Researcher: The surface to be covered is a mostly helical face of the phosphocarrier protein HPr from Clostridia, where a hydrophobic patch lies beside exposed arginines.

The target sequence is: MKSIIYKVTTPNGIHARPASLLVREINKFKCKSVIKKGEKTVNAKEILAIMSLGIKQGDTITITFYGEDEKEASAAVEKFLKNASASDHIN

The starting minibinder, 66 residues long, is: SNMEGEYGRRHPERALRLLRRWKAELEREARRGLDEDLAELLAEYDRIEPILKRRVARARARRGEQ

Co-folded model of the target and the binder:
Amino acid sequence: MKSIIYKVTTPNGIHARPASLLVREINKFKCKSVIKKGEKTVNAKEILAIMSLGIKQGDTITITFYGEDEKEASAAVEKFLKNASASDHIN
Amino acid sequence: SNMEGEYGRRHPERALRLLRRWKAELEREARRGLDEDLAELLAEYDRIEPILKRRVARARARRGEQ
Repeated sequence: MKSIIYKVTTPNGIHARPASLLVREINKFKCKSVIKKGEKTVNAKEILAIMSLGIKQGDTITITFYGEDEKEASAAVEKFLKNASASDHIN
Repeated sequence: SNMEGEYGRRHPERALRLLRRWKAELEREARRGLDEDLAELLAEYDRIEPILKRRVARARARRGEQ
């Protein structure tokens, strides 16, 4: 099991484009993945489930990976999130 | 499929409203500059929307709504 703890710093949160690209990145891997915000946990591979979380600036989310490629998935997704946080023009 | 998934089956009306809201966001971004990622995402949303519409219709029929 591998987990990423991420604080959302982008002004618009994890909205349509960044959320869709995040889900696409997670779906490259075979392992299971969940996103937790507060007490809500959803399947991280389902865009509609992530939409339902309503992730905003200042929220902390935990992304967890379970399976044979969990190390690769967590590394790739952490890199994705760092790039999104560093580059507001991706929005 | 994973994109519309279990949430879309359990909450089709809310899922359709959320999808349409986010599709409108992507369309606004595309007006400022369409790229390959936006084009692919819009195509995926267009694929999901009719699936959700059918689920909404089935859910309403099960409740007896006319």

How do they meet?

Modeller: The binder's Tyr7, Leu18, Leu19 and Trp22 lie over a patch that includes target Ala16, Ile47, Leu48 and Met51. Binder Glu29 and Asp35 form salt bridges with target Arg17, as binder Asp37 and Glu40 do with target Arg24. All structures and outcomes here are computed predictions, not measurements. Each design is made from and compared with the best so far, which is called the reference.

Researcher: Estimate whether Leu41Phe improves, impairs or maintains binding.

Modeller: It likely improves binding, and becomes the reference. In the binder's third helix, Leu41 touches target Ser20 and Leu21. Phenylalanine keeps both and also reaches target Arg24. The ring plausibly suits the nonpolar parts of this surface, though the added contact need not be the cause.

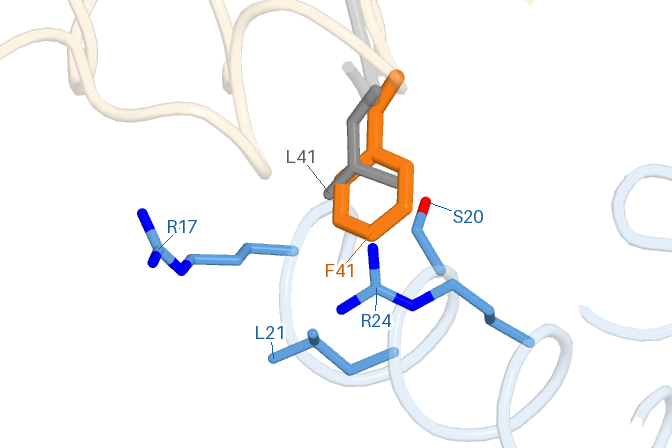
Leu41Phe, with the old side chain gray, the new one orange, and target Arg17, Ser20, Leu21 and Arg24 blue. The close-ups each come from a single predicted structure, whose polar contacts are dashed; only those that persist from model to model count as bonds in the text.

Researcher: Gain, loss or no change from Trp22Gln?

Modeller: A large predicted loss. From the second helix, tryptophan spans target His15, Ala16, Ala19, Ile47 and Met51. Glutamine keeps only Ala16 and Met51, adding a hydrogen bond to the Ala16 backbone, and binder Tyr45 and Leu52 lose hydrophobic contacts too. A polar amide probably makes a poor cover for this patch.

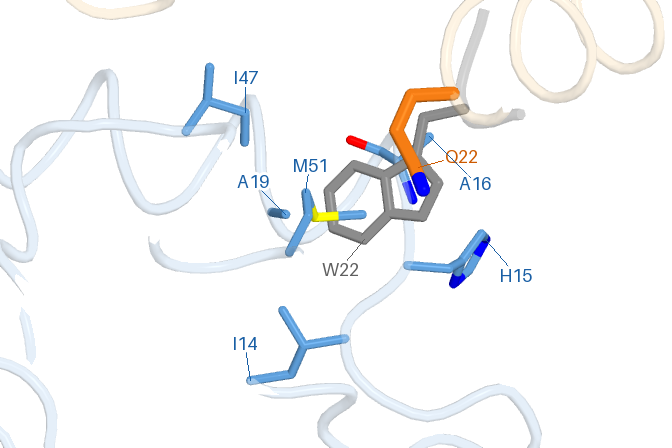
Trp22Gln beside target His15, Ala16, Ala19, Ile47 and Met51.

Researcher: Does binding get worse or better with Leu38Tyr?

Modeller: Most likely neither, so the reference stands. Leu38, in the third helix, rests against target Arg17, whereas tyrosine finds no steady partner. Binder Glu29 loses its salt bridge, and binder Trp22 trades some packing for a hydrogen bond to target Ser20, which may partly compensate.

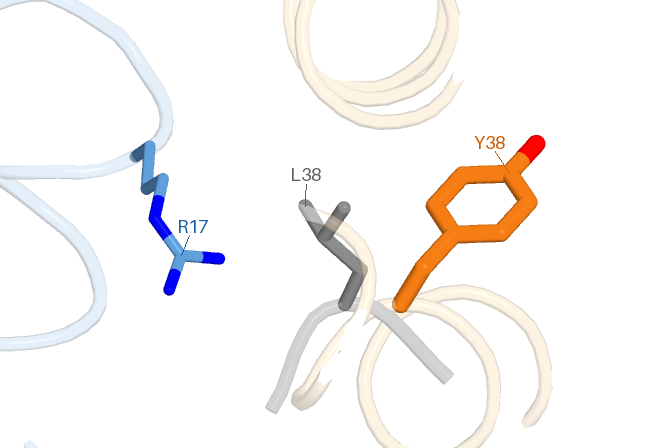
Leu38Tyr beside target Arg17.

Researcher: Is Leu26Met expected to increase affinity?

Modeller: No change is expected, and leucine stays. Both side chains reach from the second helix to target Ala16 and Arg17, so one hydrophobic group seems to stand in for the other, despite some rearranged contacts nearby.

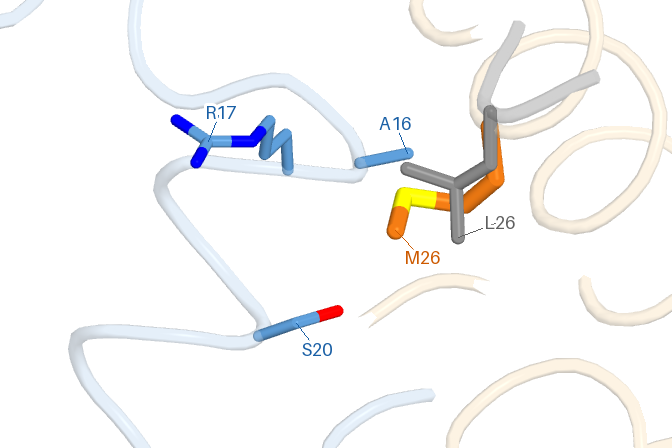
Leu26Met beside target Ala16, Arg17 and Ser20.

Researcher: Does Phe41Ile enhance binding?

Modeller: No, predicted binding is about the same, and phenylalanine stays. Isoleucine holds target Ser20 and Leu21 but not Arg24, so that last contact appears dispensable. These contacts do not explain why isoleucine matches phenylalanine when leucine falls short, though binder Met3 does gain a backbone hydrogen bond to target Ile47.

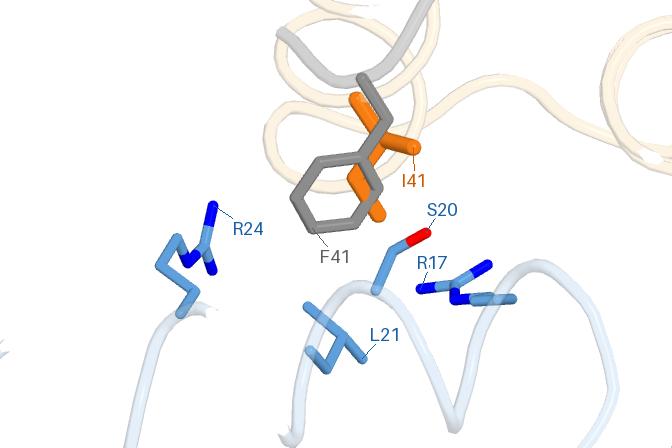
Phe41Ile beside target Arg17, Ser20, Leu21 and Arg24.

Researcher: Is Asn2Tyr likely to improve, impair or maintain binding?

Modeller: It likely maintains binding, and is not adopted. Asn2, in the binder's opening loop, only grazes target Asn27 and the stretch from Lys45 to Ile47. Tyrosine settles against target Val23, Arg24 and Asn27, but added contact at this end of the chain brings no evident benefit.

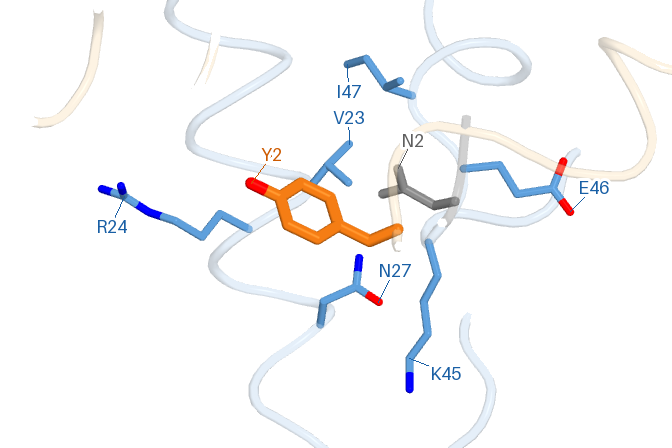
Asn2Tyr beside target Val23, Arg24, Asn27, Lys45, Glu46 and Ile47.

Researcher: Gain, loss or no change from Phe41Gln?

Modeller: A large loss is predicted. Glutamine keeps target Ser20 but gives up Leu21 and Arg24, and binder Glu29 stops packing against target Arg17. Leucine, isoleucine and phenylalanine all reach target Leu21, which suggests that covering it with a nonpolar group is this position's job.

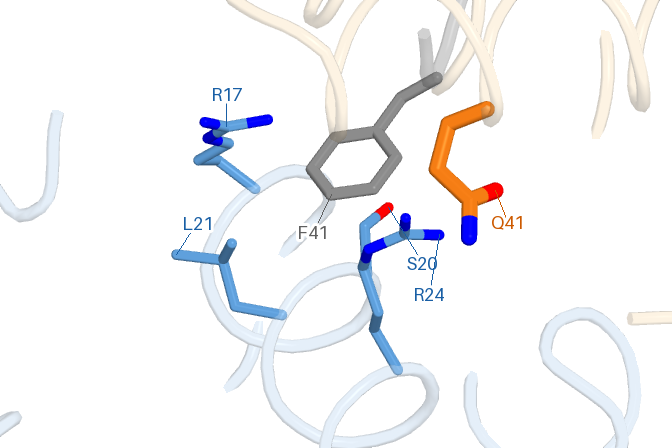
Phe41Gln beside target Arg17, Ser20, Leu21 and Arg24.

Researcher: Is binding worse or better with Arg14Lys?

Modeller: Most likely neither, leaving the reference as it is. Either residue puts a positive charge on the second helix close to target Lys40, so any repulsion presumably persists.

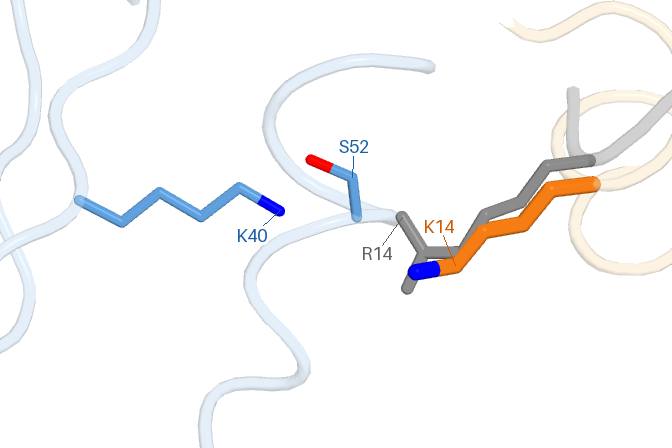
Arg14Lys beside target Lys40 and Ser52.

Researcher: Is Ala15Gly expected to raise affinity?

Modeller: Yes, an increase is expected, and Gly15 joins Phe41 in the reference. Alanine and glycine alike only brush target Leu48 from the second helix. The contacts do not explain the gain, and glycine usually makes a helix less stable.

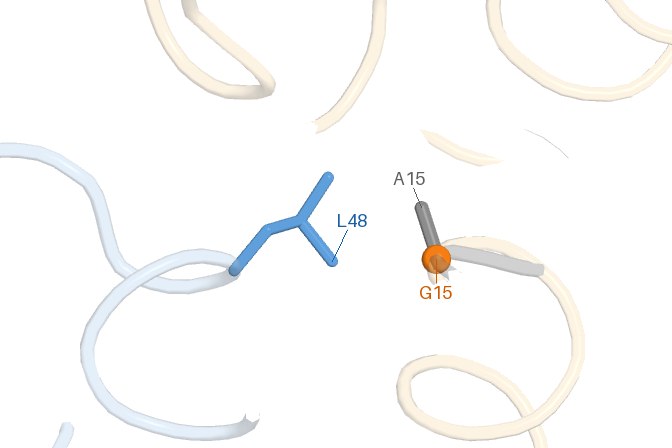
Ala15Gly beside target Leu48.

Researcher: Does Glu4Tyr enhance binding?

Modeller: No, it reduces predicted binding. In the opening loop, glutamate lightly touches target Glu46 and Leu48, and tyrosine only Leu48. Elsewhere, binder Arg14 loses target Ser52 and binder Trp22 loses target His15 and Ala19, while new hydrogen bonds appear. No single cause stands out.

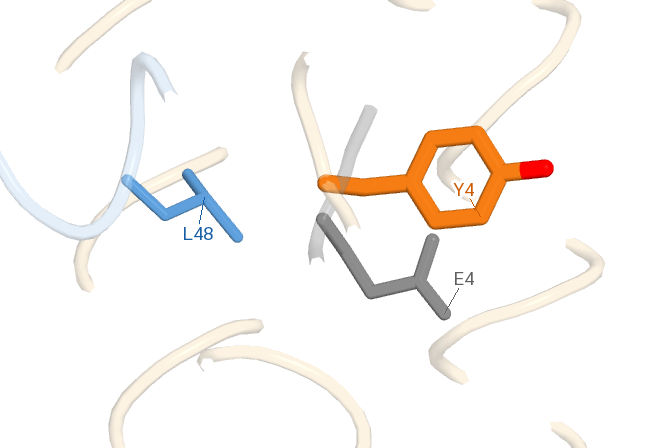
Glu4Tyr beside target Leu48.

Researcher: Estimate whether Phe41Arg improves, impairs or maintains binding.

Modeller: It likely impairs binding severely. Packing against target Ser20, Leu21 and Arg24 gives way to a positive charge near Arg24, and the binder shifts on the target. Charge repulsion probably compounds the loss of hydrophobic cover.

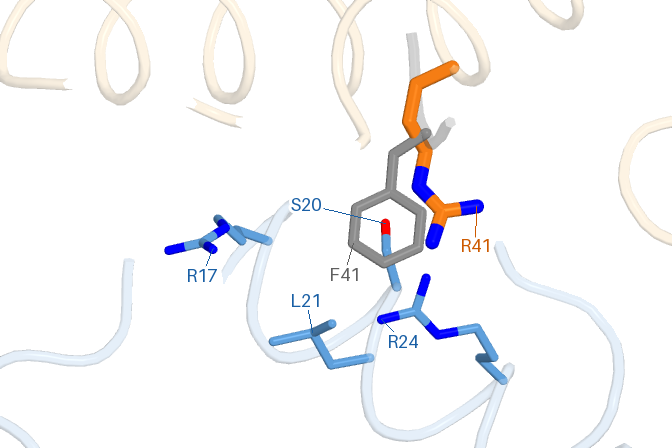
Phe41Arg beside target Arg17, Ser20, Leu21 and Arg24.

Researcher: Gain, loss or no change from Asp35Gly?

Modeller: A large computed loss. Asp35, in the loop between the binder's second and third helices, forms a salt bridge with target Arg17, while glycine makes no lasting contact. The charge pair appears important, and glycine may also loosen the loop.

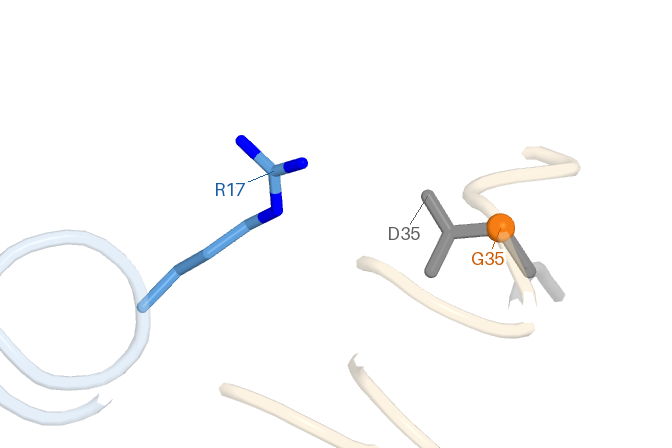
Asp35Gly beside target Arg17.

Researcher: Does binding get worse or better with Leu38Phe?

Modeller: Worse, most likely. The ring lies against target Arg17, as leucine does. Binder Arg14 loses target Ser52, and binder Glu29 gains a hydrogen bond to target His15. The contacts leave the decline unexplained, and since tyrosine is tolerated in an earlier reference, bulk alone is an unconvincing reason.

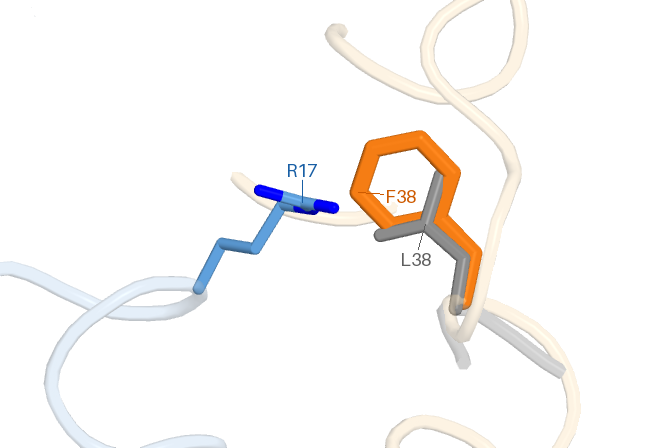
Leu38Phe beside target Arg17.

Researcher: Is Leu18Glu expected to increase affinity?

Modeller: No, a decrease is expected. Leu18, in the second helix, sits against target Met51 and Ser52, but glutamate scarcely reaches Met51. Binder Arg14 also loses target Ser52. A carboxylate is probably a poor partner for the nonpolar methionine.

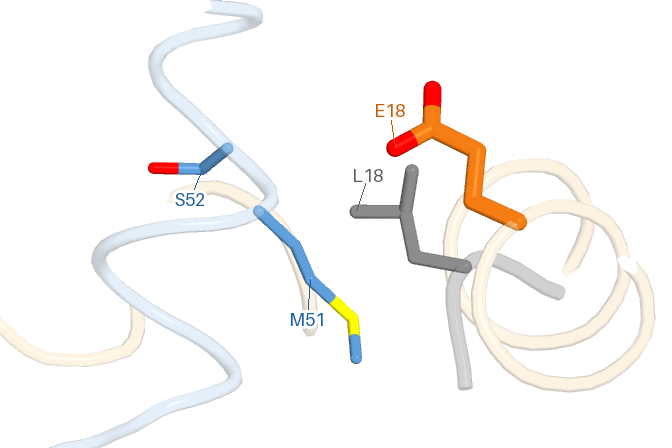
Leu18Glu beside target Met51 and Ser52.

Researcher: Does Trp22Ile enhance binding?

Modeller: Yes, it enhances predicted binding and enters the reference. Isoleucine keeps target Ala16 and Met51 while releasing His15, Ala19 and Ile47. Glutamine touches the same pair and fares far worse, so nonpolar character seems to matter more than reach. Binder Met3 also gains contact with target Val23 and a backbone hydrogen bond to target Ile47, although binder Arg14 and Tyr45 lose some packing.

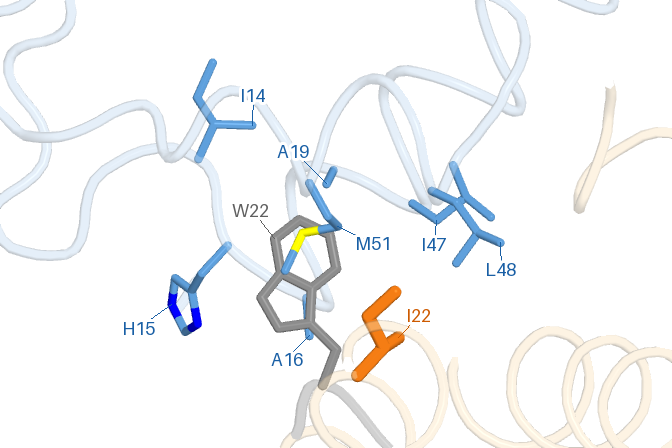
Trp22Ile beside target His15, Ala16, Ala19, Ile47 and Met51.

Researcher: Is Arg14Glu + Ile48Met likely to improve, impair or maintain binding?

Modeller: It likely improves binding, and both substitutions are carried forward. In the third helix, binder Ile48 has no stable partner, whereas methionine reaches target Leu48. Neither residue at binder position 14 makes a steady contact here, though reversing the charge could suit target Lys40. Binder Met3 loses its contacts. Because the substitutions come together, neither can be given the credit.

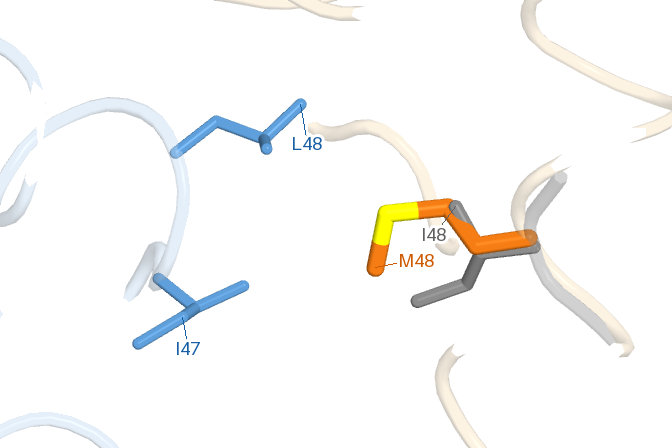
Ile48Met beside target Ile47 and Leu48.

Researcher: Gain, loss or no change from Leu18Phe + Glu25Lys?

Modeller: A predicted loss. Both sit in the second helix. Phenylalanine keeps leucine's contacts with target Met51 and Ser52. Lysine still touches target Ala16 but lacks glutamate's hydrogen bond to its backbone. That missing bond is a plausible cause, but so is a poorer fit of the ring, and this design cannot separate them.

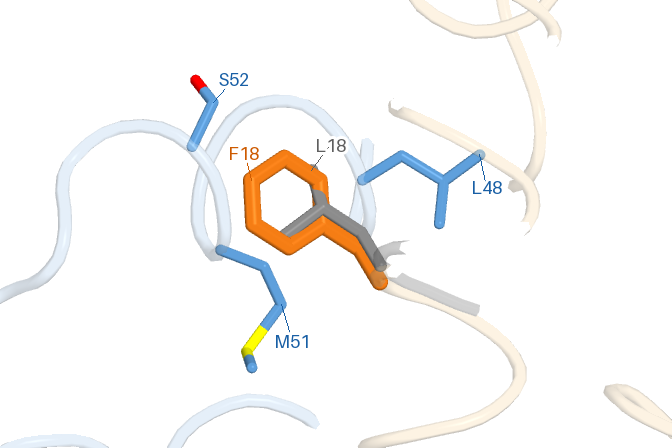
Leu18Phe beside target Leu48, Met51 and Ser52.

Researcher: Is binding worse or better with Ile22Trp?

Modeller: Far worse, most likely. Tryptophan keeps target Ala16 and Met51, adding Ile47 and a hydrogen bond to Ser20. However, target Arg17 loses its salt bridge with binder Glu29 and its contact with binder Leu38, leaning instead on binder Asp35 and Asp37. Binder Phe41 also loses target Arg24. The bulky ring may disturb how the neighbouring residues sit, which would fit isoleucine being preferred in both backgrounds.

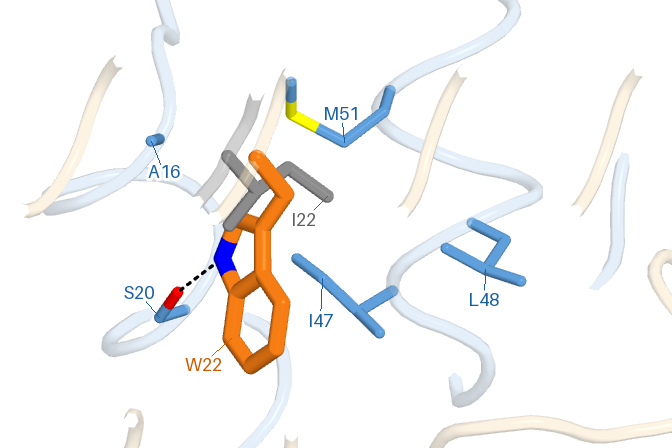
Ile22Trp beside target Ala16, Ser20, Ile47, Leu48 and Met51.

Researcher: Is Glu29Asp expected to raise affinity?

Modeller: No change is expected, so glutamate stays. From the second helix, Glu29 lies along target Arg17 and forms a salt bridge, while the shorter aspartate hardly reaches it. That bridge seems dispensable, perhaps because binder Asp35 pairs with the same arginine.

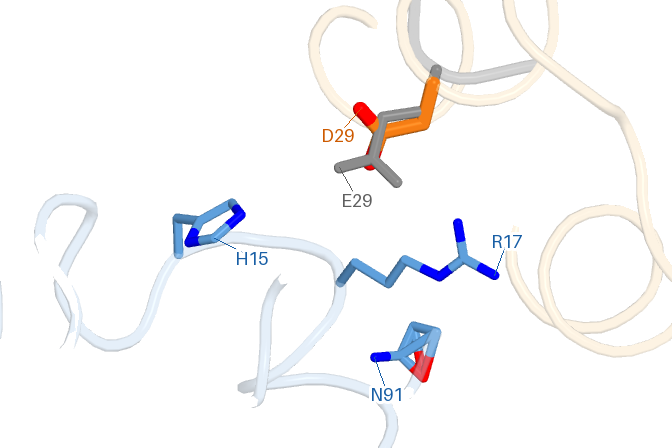
Glu29Asp beside target His15, Arg17 and Asn91.

Researcher: Which design is best overall?

Modeller: The one carrying Arg14Glu + Ala15Gly + Trp22Ile + Leu41Phe + Ile48Met. It is predicted to bind far better than the start, and its interface is modelled with confidence.

Its sequence is: SNMEGEYGRRHPEEGLRLLRRIKAELEREARRGLDEDLAEFLAEYDRMEPILKRRVARARARRGEQ

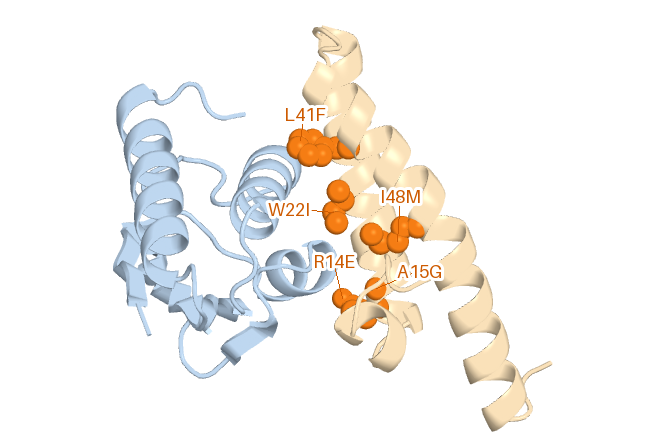
The whole final complex, with the target pale blue, the binder pale orange and the side chains that differ from the start as orange spheres.

Researcher: What does this target want from a binder?

Modeller: The predictions favor nonpolar side chains of suitable size over its hydrophobic surface. At binder position 22, facing target Ala16 and Met51, they prefer isoleucine to tryptophan. They favor phenylalanine or isoleucine at 41, over target Leu21, and leucine at 18, against target Met51, while 26 accepts leucine or methionine. Binder Tyr7, Leu19, Met48 and Leu52 surround target Leu48, though Met48 is supported only together with Glu14. Glycine is favored at 15 for no clear reason.

Around that patch, they favor acidic binder residues facing the target's arginines, with the clearest case being Asp35 against target Arg17. Binder position 29 tolerates a shorter acid. Binder Asp37 and Glu40 pair with target Arg24, and binder Glu25 bonds to the target backbone, but none of these is varied alone.

The predictions argue against glutamine at binder positions 22 or 41, arginine at 41, glutamate at 18 and glycine at 35. For less evident reasons, they also disfavor tyrosine at 4 and phenylalanine at 38.